# Fitting a minibinder to a cupin surface

The surface we are looking at belongs to a cupin domain-containing protein. It is a patch of beta strands carrying histidine, arginine and hydrophobic side chains, bordered by an acidic loop and a loop rich in proline and histidine. Our 74-residue minibinder covers it mainly with three strands.

Here is the target: MESSEATPTPPVTPTERETLADLEGTPHSRVFEGEPQTIRLTLGAGERVPPHQHPDRQIVFHLLEGRVDVTLDETVYEVTAGEAVRFDGNQDISPEALEDSTALLVLAPRAAES

And here is the starting binder: SKVSKEELEELKKEAERLAIEKLKKKYGEDFRVVSILDEGYGFNKDYVDFLVFLEDEKGRKEASYERVRRINRQ

Modelled complex:
Amino acid sequence: MESSEATPTPPVTPTERETLADLEGTPHSRVFEGEPQTIRLTLGAGERVPPHQHPDRQIVFHLLEGRVDVTLDETVYEVTAGEAVRFDGNQDISPEALEDSTALLVLAPRAAES
Amino acid sequence: SKVSKEELEELKKEAERLAIEKLKKKYGEDFRVVSILDEGYGFNKDYVDFLVFLEDEKGRKEASYERVRRINRQ
């Protein structure tokens, strides 16, 4: 059985590496330039990011250390270290750290979903 | 077309100014920028979009979305 719709493989973009702990800047630090957008979020205990949206994005929020309540519109999701949460950027997003916390966020452009 | 680091920094400064001005009009308060994220420029080649996070002297936290038109300067 053979696929009839093979497409050409695009050229390989260069591989990038980064050590998150070495990045400067809080609460947000951009990890890599370009797509997919990758951000390190650092919040001290009790700190929060005000409600905001990321229009036309799907977001992977992976908590590396700490404990964060992520409010999405009116629903609060408690995220603990080791967990990953995926959510739509077309809603109000407001993370609040319950402990000193570090998260890795990947913001992908919305592709057609079937 | 790609945005150079220099152009991106210039656009960030403009986004910050616009956000501060907008919030001053809306709330009557002076806000300072805490952090800023560019949302990428591959979606609309004429603009770079920014999400600006701000705080006033009373600790009120706000976010402002700013679309800044690219300008060719030397």
């Amino acid at each position: 059985m053979e696929s009839s719709e093979a497409t050409p493989t695009p050229p390989v973009t260069p591989t990038e590496r980064e050590t998150l702990a070495d990045l400067e800047g809080t609460p947000h630090s951009r990890v890599f330039e370009g797509e997919p957008q990758t951000i390190r979020l650092t919040l001290g205990a009790g700190e929060r990011v005000p409600p905001h949206q990321h229009p036309d994005r799907q977001i992977v929020f992976h908590l590396l250390e700490g404990r964060v309540d992520v409010t999405l519109d009116e629903t609060v999701y408690e995220v603990t270290a080791g967990e990953a949460v995926r959510f739509d950027g077309n809603q109000d997003i407001s993370p609040e750290a319950l402990e000193d916390s570090t998260a890795l966020l990947v913001l992908a452009p919305r592709a057609a979903e079937s | 077309s790609k945005v150079s680091k220099e152009e991106l920094e210039e656009l960030k400064k403009e986004a910050e100014r616009l956000a501060i001005e907008k919030l001053k009009k809306k709330y009557g308060e002076d806000f300072r920028v805490v952090s800023i994220l560019d949302e990428g420029y591959g979606f609309n080649k004429d603009y770079v979009d920014f999400l600006v996070f701000l705080e006033d002297e009373k600790g009120r936290k706000e976010a402002s979305y700013e679309r800044v038109r690219r300008i060719n300067r030397q």

Every structure and every verdict on binding here is predicted, and none is measured.

At the outset, the binder's first strand meets target His28, Arg30 and His54, while binder Leu51 and Phe53 rest around target His52. We compare each design with its parent, the best design so far.

## Glu39Tyr/Phe43Gln

We begin with Glu39Tyr/Phe43Gln, which is expected to enhance affinity greatly. On the first strand, tyrosine keeps the glutamate's hydrogen bond to target His54 and packs against target Gln37, Arg57 and Leu107. A ring with a polar tip plausibly suits that mixed surface. In the following loop, position 43 leaves target Pro109 and only grazes Glu35. We cannot divide the credit, and both changes go forward.

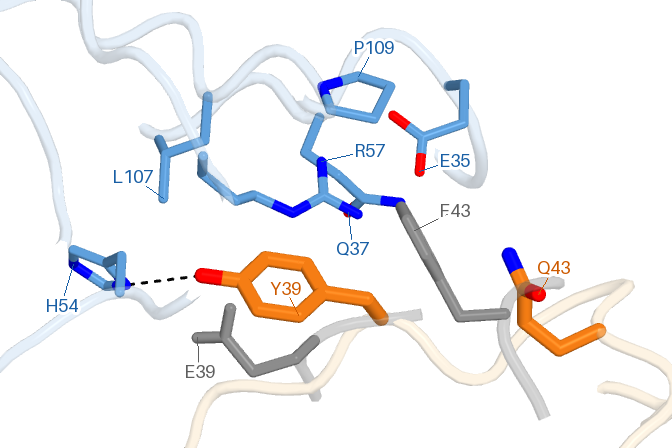
Glu39Tyr/Phe43Gln near target Gln37, His54, Arg57 and Leu107, with old side chains gray, new ones orange and target residues blue. These views use one predicted model apiece and draw its polar contacts as dashes; the description keeps to bonds found in a majority of the models.

## Lys2Tyr/Ser35Asp

Lys2Tyr/Ser35Asp is predicted to reduce affinity sharply. Position 2 has no stable contact before or after. On the first strand, aspartate retains serine's hydrogen bond to target His28 but loses the packing, and binder Tyr39 loses its bond to target His54. The parent stays.

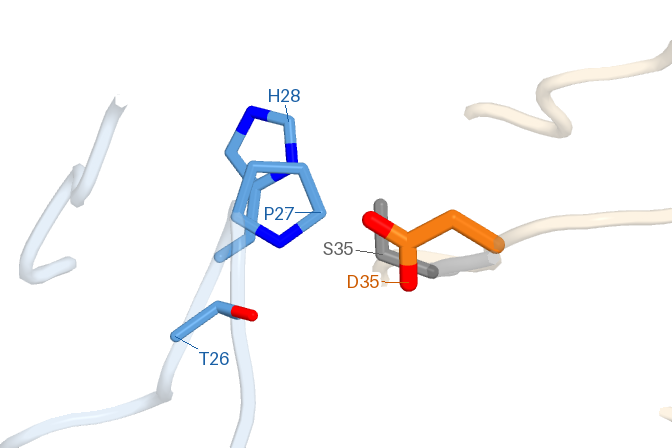
Ser35Asp beside target Thr26, Pro27 and His28.

## Lys5Arg/Ser35Leu

With Lys5Arg/Ser35Leu, we expect much reduced affinity. Helix position 5 lets go of target Glu33. Leucine cannot make serine's hydrogen bond to target His28 and only brushes Thr26 and Pro27. The binder shifts, perhaps to accommodate the bulk.

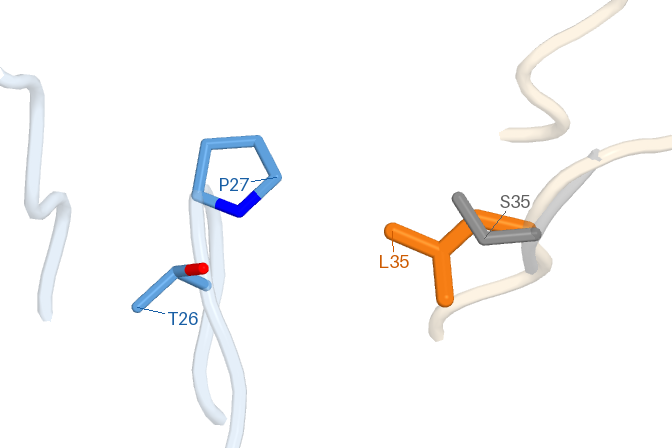
Ser35Leu near target Thr26 and Pro27, with the parent laid onto the new pose.

## Phe53Leu/Lys61Arg

Phe53Leu/Lys61Arg greatly reduces predicted affinity. The second-strand phenylalanine spans target His28, Val49, Pro50 and His52, whereas leucine reaches only Pro27. On the third strand, lysine's packing against target Arg48 and Pro50 gives way to glancing contact. Either loss could matter.

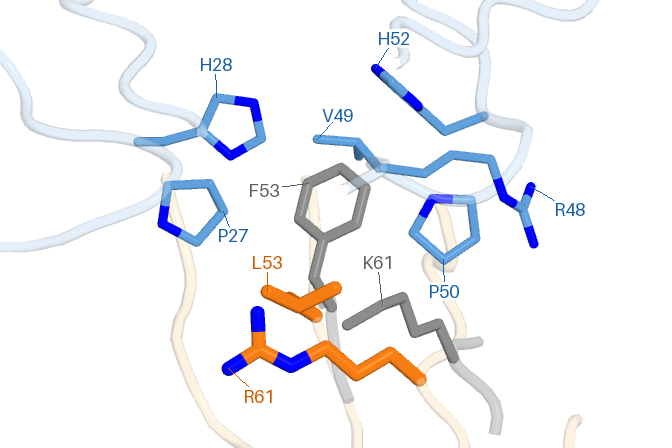
Phe53Leu/Lys61Arg among target Pro27, His28, Arg48, Val49, Pro50 and His52.

## Ser35Tyr/Glu62Leu

For Ser35Tyr/Glu62Leu, the prediction is a large reduction in affinity. In the parent, serine bonds to target His28, and the third-strand glutamate skims target Pro50. The new binder cannot be placed reliably, so we have no contacts to explain the result.

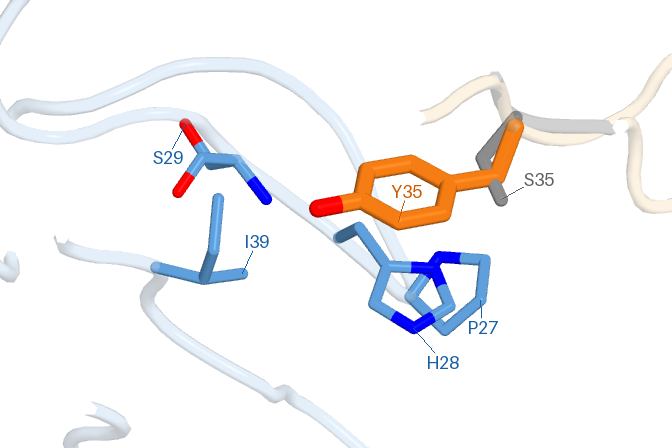
Ser35Tyr laid onto the parent's pose, near target Pro27, His28, Ser29 and Ile39.

## Tyr39Trp/Glu62Ile

Tyr39Trp/Glu62Ile is expected to reduce affinity severely. Tryptophan is larger than tyrosine and lacks its hydroxyl, so it may fit poorly between target His54 and Leu107. Without a trustworthy pose, that remains conjecture.

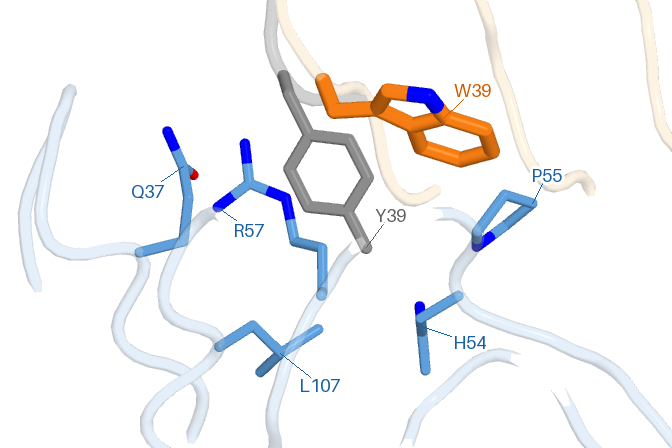
Tyr39Trp laid onto the parent's pose, near target Gln37, His54, Arg57 and Leu107.

## Asp38Tyr/Phe53Asp

Predicted affinity falls steeply with Asp38Tyr/Phe53Asp. The parent has a backbone hydrogen bond between its Asp38 and target Arg30, and its Phe53 covers target Val49 and Pro50. The new arrangement is uncertain, though burying a carboxylate against those nonpolar residues would probably be costly.

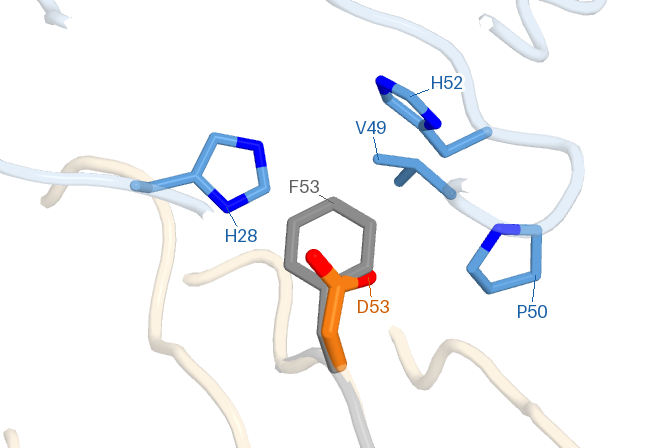
Phe53Asp laid onto the parent's pose, near target His28, Val49, Pro50 and His52.

## Leu37Asn/Glu62Tyr

Leu37Asn/Glu62Tyr is expected to enhance affinity. The first-strand leucine simply rests on target His28. Asparagine keeps that packing and adds hydrogen bonds to the histidine's side chain and backbone. Position 62 still only skims target Pro50, so the amide seems the likelier contributor, though nothing isolates it.

The binder also shifts. Its Asp38 trades a backbone bond for a salt bridge with target Arg30, and its Tyr39 takes over from Ser35 in bonding to target His28. This design becomes the parent.

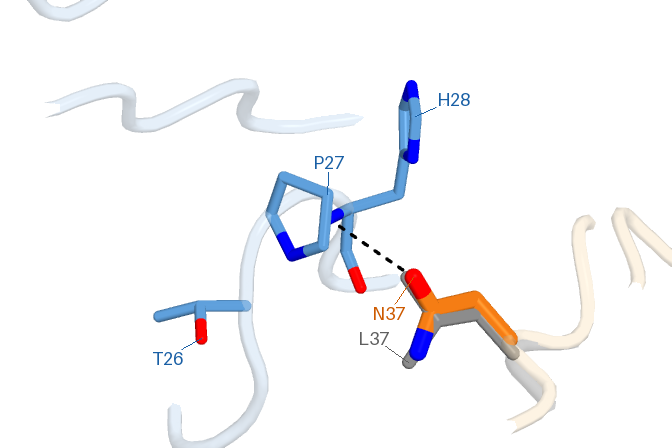
Leu37Asn beside target Thr26, Pro27 and His28, with the parent laid onto the new pose.

## Tyr39His/Tyr62Ile

We expect Tyr39His/Tyr62Ile to reduce affinity greatly. Binder Tyr39 nestles among target His28, Ile39, His54 and Leu107, while histidine holds no lasting contact, perhaps because it fills that space poorly. The binder sits differently, with its Ile62 on target Pro55.

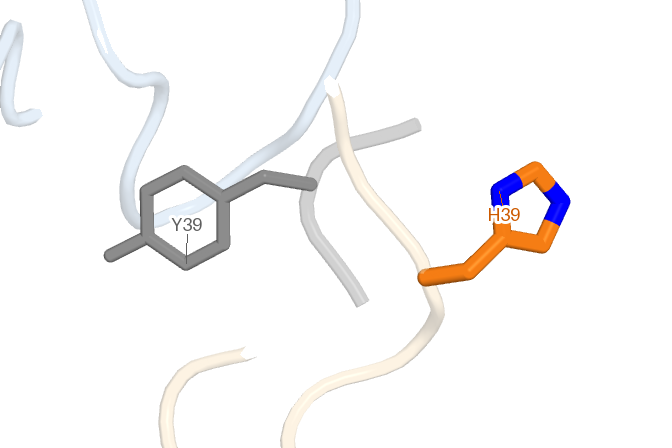
Tyr39His, with the parent laid onto the new pose.

## Gln43Gly/Leu51Tyr

Gln43Gly/Leu51Tyr brings a large reduction in predicted affinity. Glycine preserves the backbone bond to target Glu35. On the second strand, tyrosine extends leucine's packing on target His52 to His28 and Val49, and adds hydrogen bonds. Binder Asn37 loses a bond to target His28, but the contacts do not readily explain so large a drop.

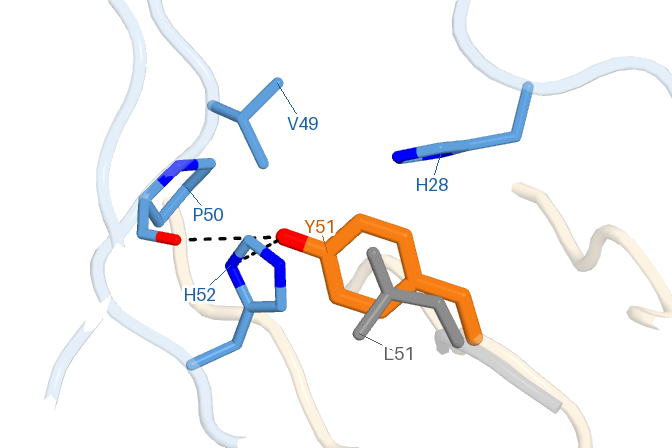
Leu51Tyr among target His28, Val49, Pro50 and His52.

## Tyr41Arg/Tyr62Arg

With Tyr41Arg/Tyr62Arg, modelled affinity is much reduced. The binder's loop residue Tyr41 lies on target Glu33 and Gly34, with backbone bonds to Glu33 and Gln37. Arginine there turns to target Glu18 and Leu23, while binder Arg62 pairs with target Asp92. The new salt bridges apparently cannot replace the close fit between loops.

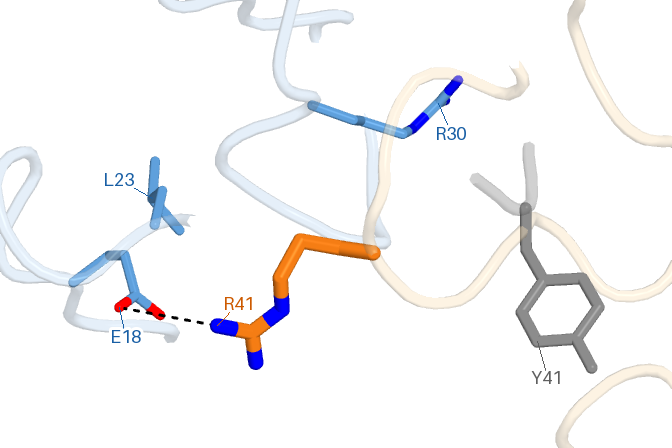
Tyr41Arg near target Glu18, Leu23 and Arg30, with the parent laid onto the new pose.

## Asp38His/Tyr39Ala

Asp38His/Tyr39Ala is predicted to reduce affinity heavily. The salt bridge to target Arg30 disappears, as does the ring that reaches target Ile39 and Leu107. The binder adopts another pose, where alanine's backbone bond to target Arg30 seems poor compensation.

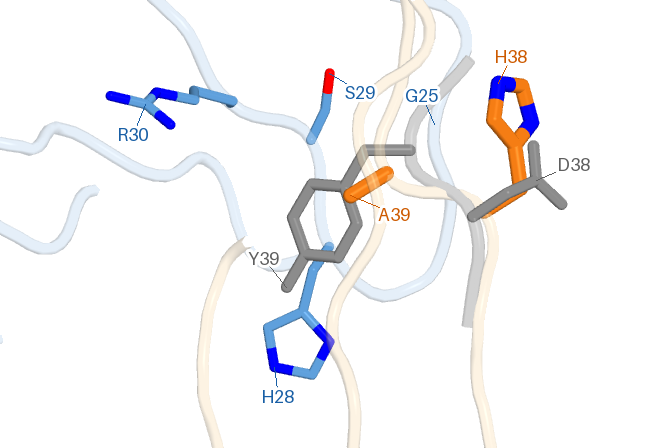
Asp38His/Tyr39Ala near target Gly25, His28 and Arg30, with the parent laid onto the new pose.

## Lys2Pro/Ser35Phe

A steep reduction in affinity is expected for Lys2Pro/Ser35Phe. The parent's Lys2 leans on target Glu33, and its Ser35 no longer has a steady partner. No dependable pose emerges, leaving the cause open.

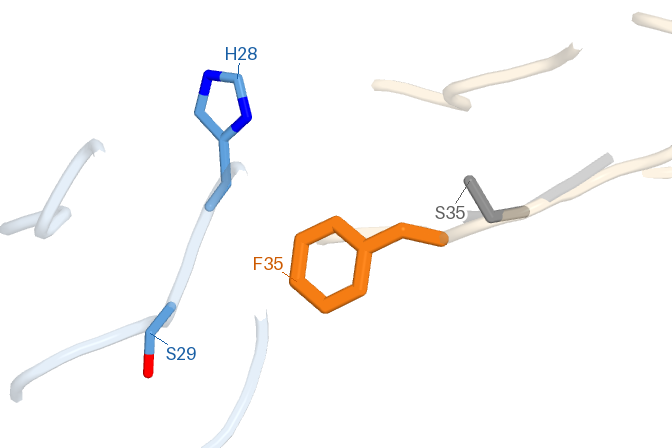
Ser35Phe beside target His28 and Ser29.

## Asn37Val/Asp38Ser

Asn37Val/Asp38Ser strongly reduces computed affinity. Valine cannot reproduce the amide's hydrogen bonds to target His28 and loses contact. In a different pose, serine meets target Pro27 and His28, and the salt bridge to Arg30 is gone. The original polar pair may help hold the strand in position.

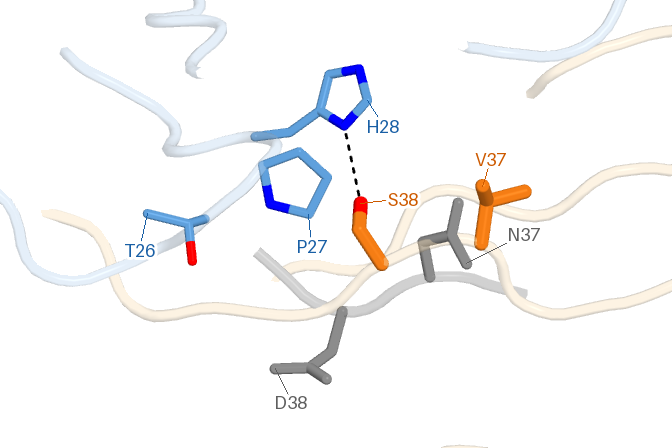
Asn37Val/Asp38Ser near target Thr26, Pro27 and His28, with the parent laid onto the new pose.

## Asp38Asn/Arg67Ile

For Asp38Asn/Arg67Ile, we expect greatly reduced affinity. Isoleucine removes a third-strand positive charge near target Arg57, which might seem helpful. But asparagine, similar to aspartate in shape yet neutral, loses target Arg30, and the binder shifts. That suggests the charge at 38 matters.

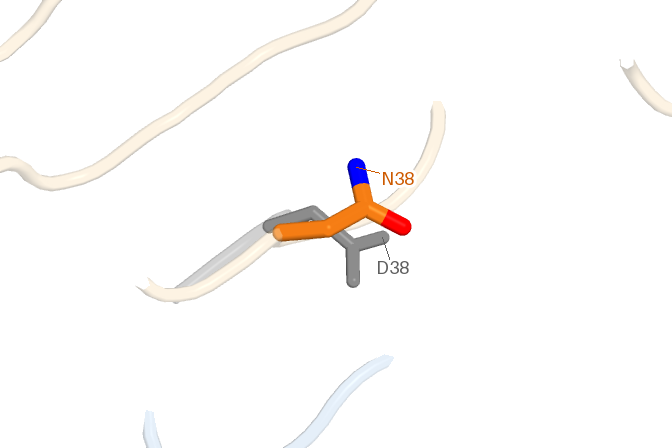
Asp38Asn, with the parent laid onto the new pose.

## Gly40Ser/Tyr65Leu

Gly40Ser/Tyr65Leu is expected to reduce affinity sharply. The parent's glycine makes a backbone bond to target Gln37, and its third-strand tyrosine covers target Gln53, His54 and Pro55. Crowding or lost ring packing could be responsible, but the new placement is too uncertain to tell.

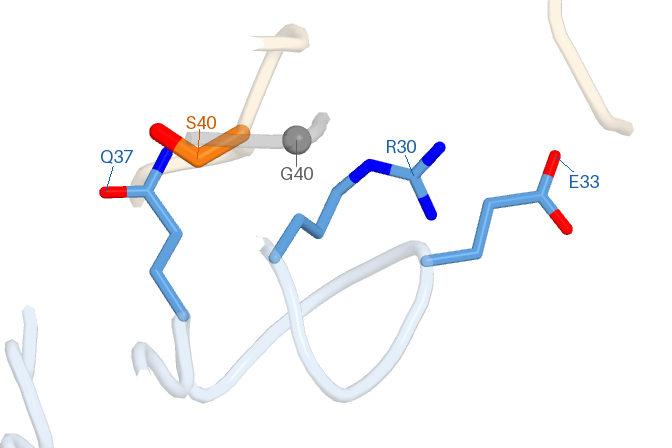
Gly40Ser laid onto the parent's pose, near target Arg30, Glu33 and Gln37.

## Tyr39Arg/Tyr65Val

Modelled affinity drops far below the parent's with Tyr39Arg/Tyr65Val. Both rings that meet target His54 are removed, and no reliable pose results. Arginine may also be unwelcome beside the target's hydrophobic Ile39 and Leu107.

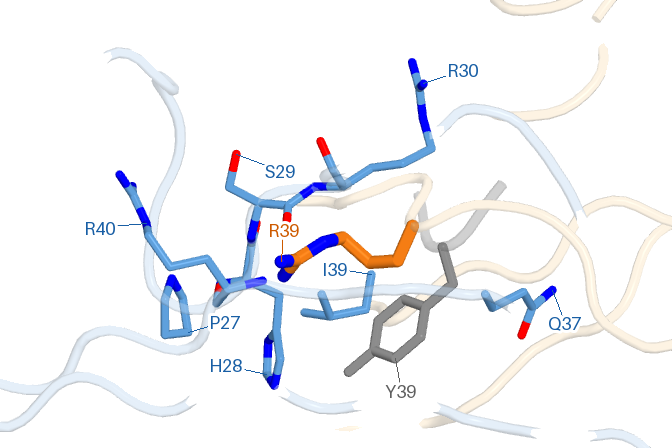
Tyr39Arg laid onto the parent's pose, near target His28, Arg30, Gln37 and Ile39.

## Lys2Pro/Gly42Pro

Lys2Pro/Gly42Pro is predicted to reduce affinity. Position 2 releases target Glu33, while position 42 touches the target only lightly either way. Binder Gly40 and Tyr41 lose their backbone bonds to target Gln37, possibly because proline restricts the loop's shape.

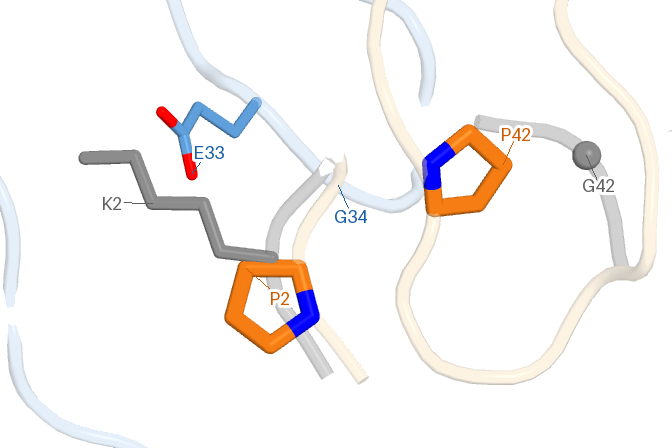
Lys2Pro/Gly42Pro near target Glu33 and Gly34, with the parent laid onto the new pose.

## Asn37Tyr/Tyr47Arg

With Asn37Tyr/Tyr47Arg, expected affinity is greatly reduced. Tyrosine at 37 still lies against target His28, but without the hydrogen bonds. On the second strand, position 47 loses its bond to target Arg57, which a second arginine could repel.

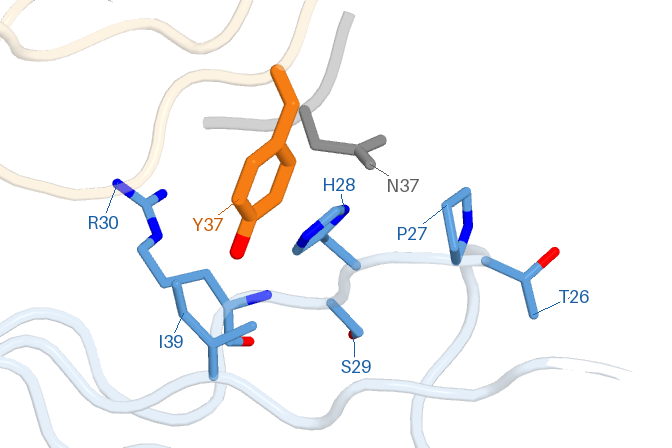
Asn37Tyr near target Pro27, His28, Arg30 and Ile39.

## Leu37Asn/Glu39Tyr/Phe43Gln/Glu62Tyr

The best design overall carries these four changes. Its interface is confidently modelled, and its predicted affinity is greatly enhanced over the start.

Here is its sequence: SKVSKEELEELKKEAERLAIEKLKKKYGEDFRVVSINDYGYGQNKDYVDFLVFLEDEKGRKYASYERVRRINRQ

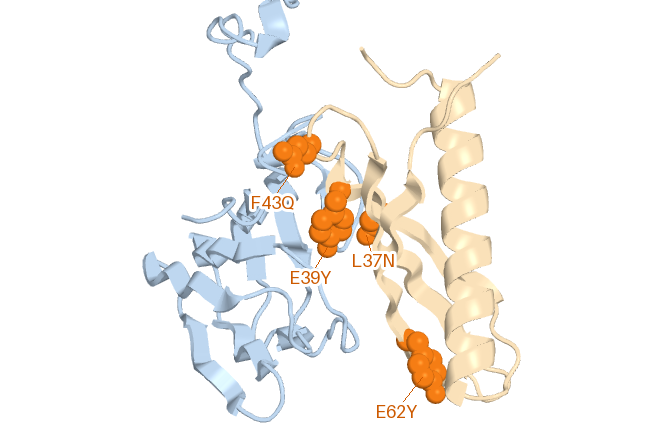
The final complex, with the target pale blue, the binder pale orange and side chains that differ from the start as orange spheres.

So what does this target want? Our changes all come in pairs, so preferences at single positions are inferences. The predictions favor an interface centred on binder positions 37 to 41. That means an amide at 37 for target His28, a carboxylate at 38 for target Arg30, and a tyrosine at 39 that can hydrogen bond while packing on target Ile39 and Leu107. They also favor glycines on either side of binder Tyr41, where the backbone bonds to target Glu33 and Gln37.

Around that centre, they favor leucine at 51 and aromatic rings at 53 and 65 against the target's proline and histidine loop, with binder Tyr47 and Asp49 as polar partners for target Arg57. They disfavor enlarging binder Ser35, neutralizing Asp38, replacing Tyr39 or stiffening the loop that follows, and they give us no reason to trade these interactions for extra contacts elsewhere.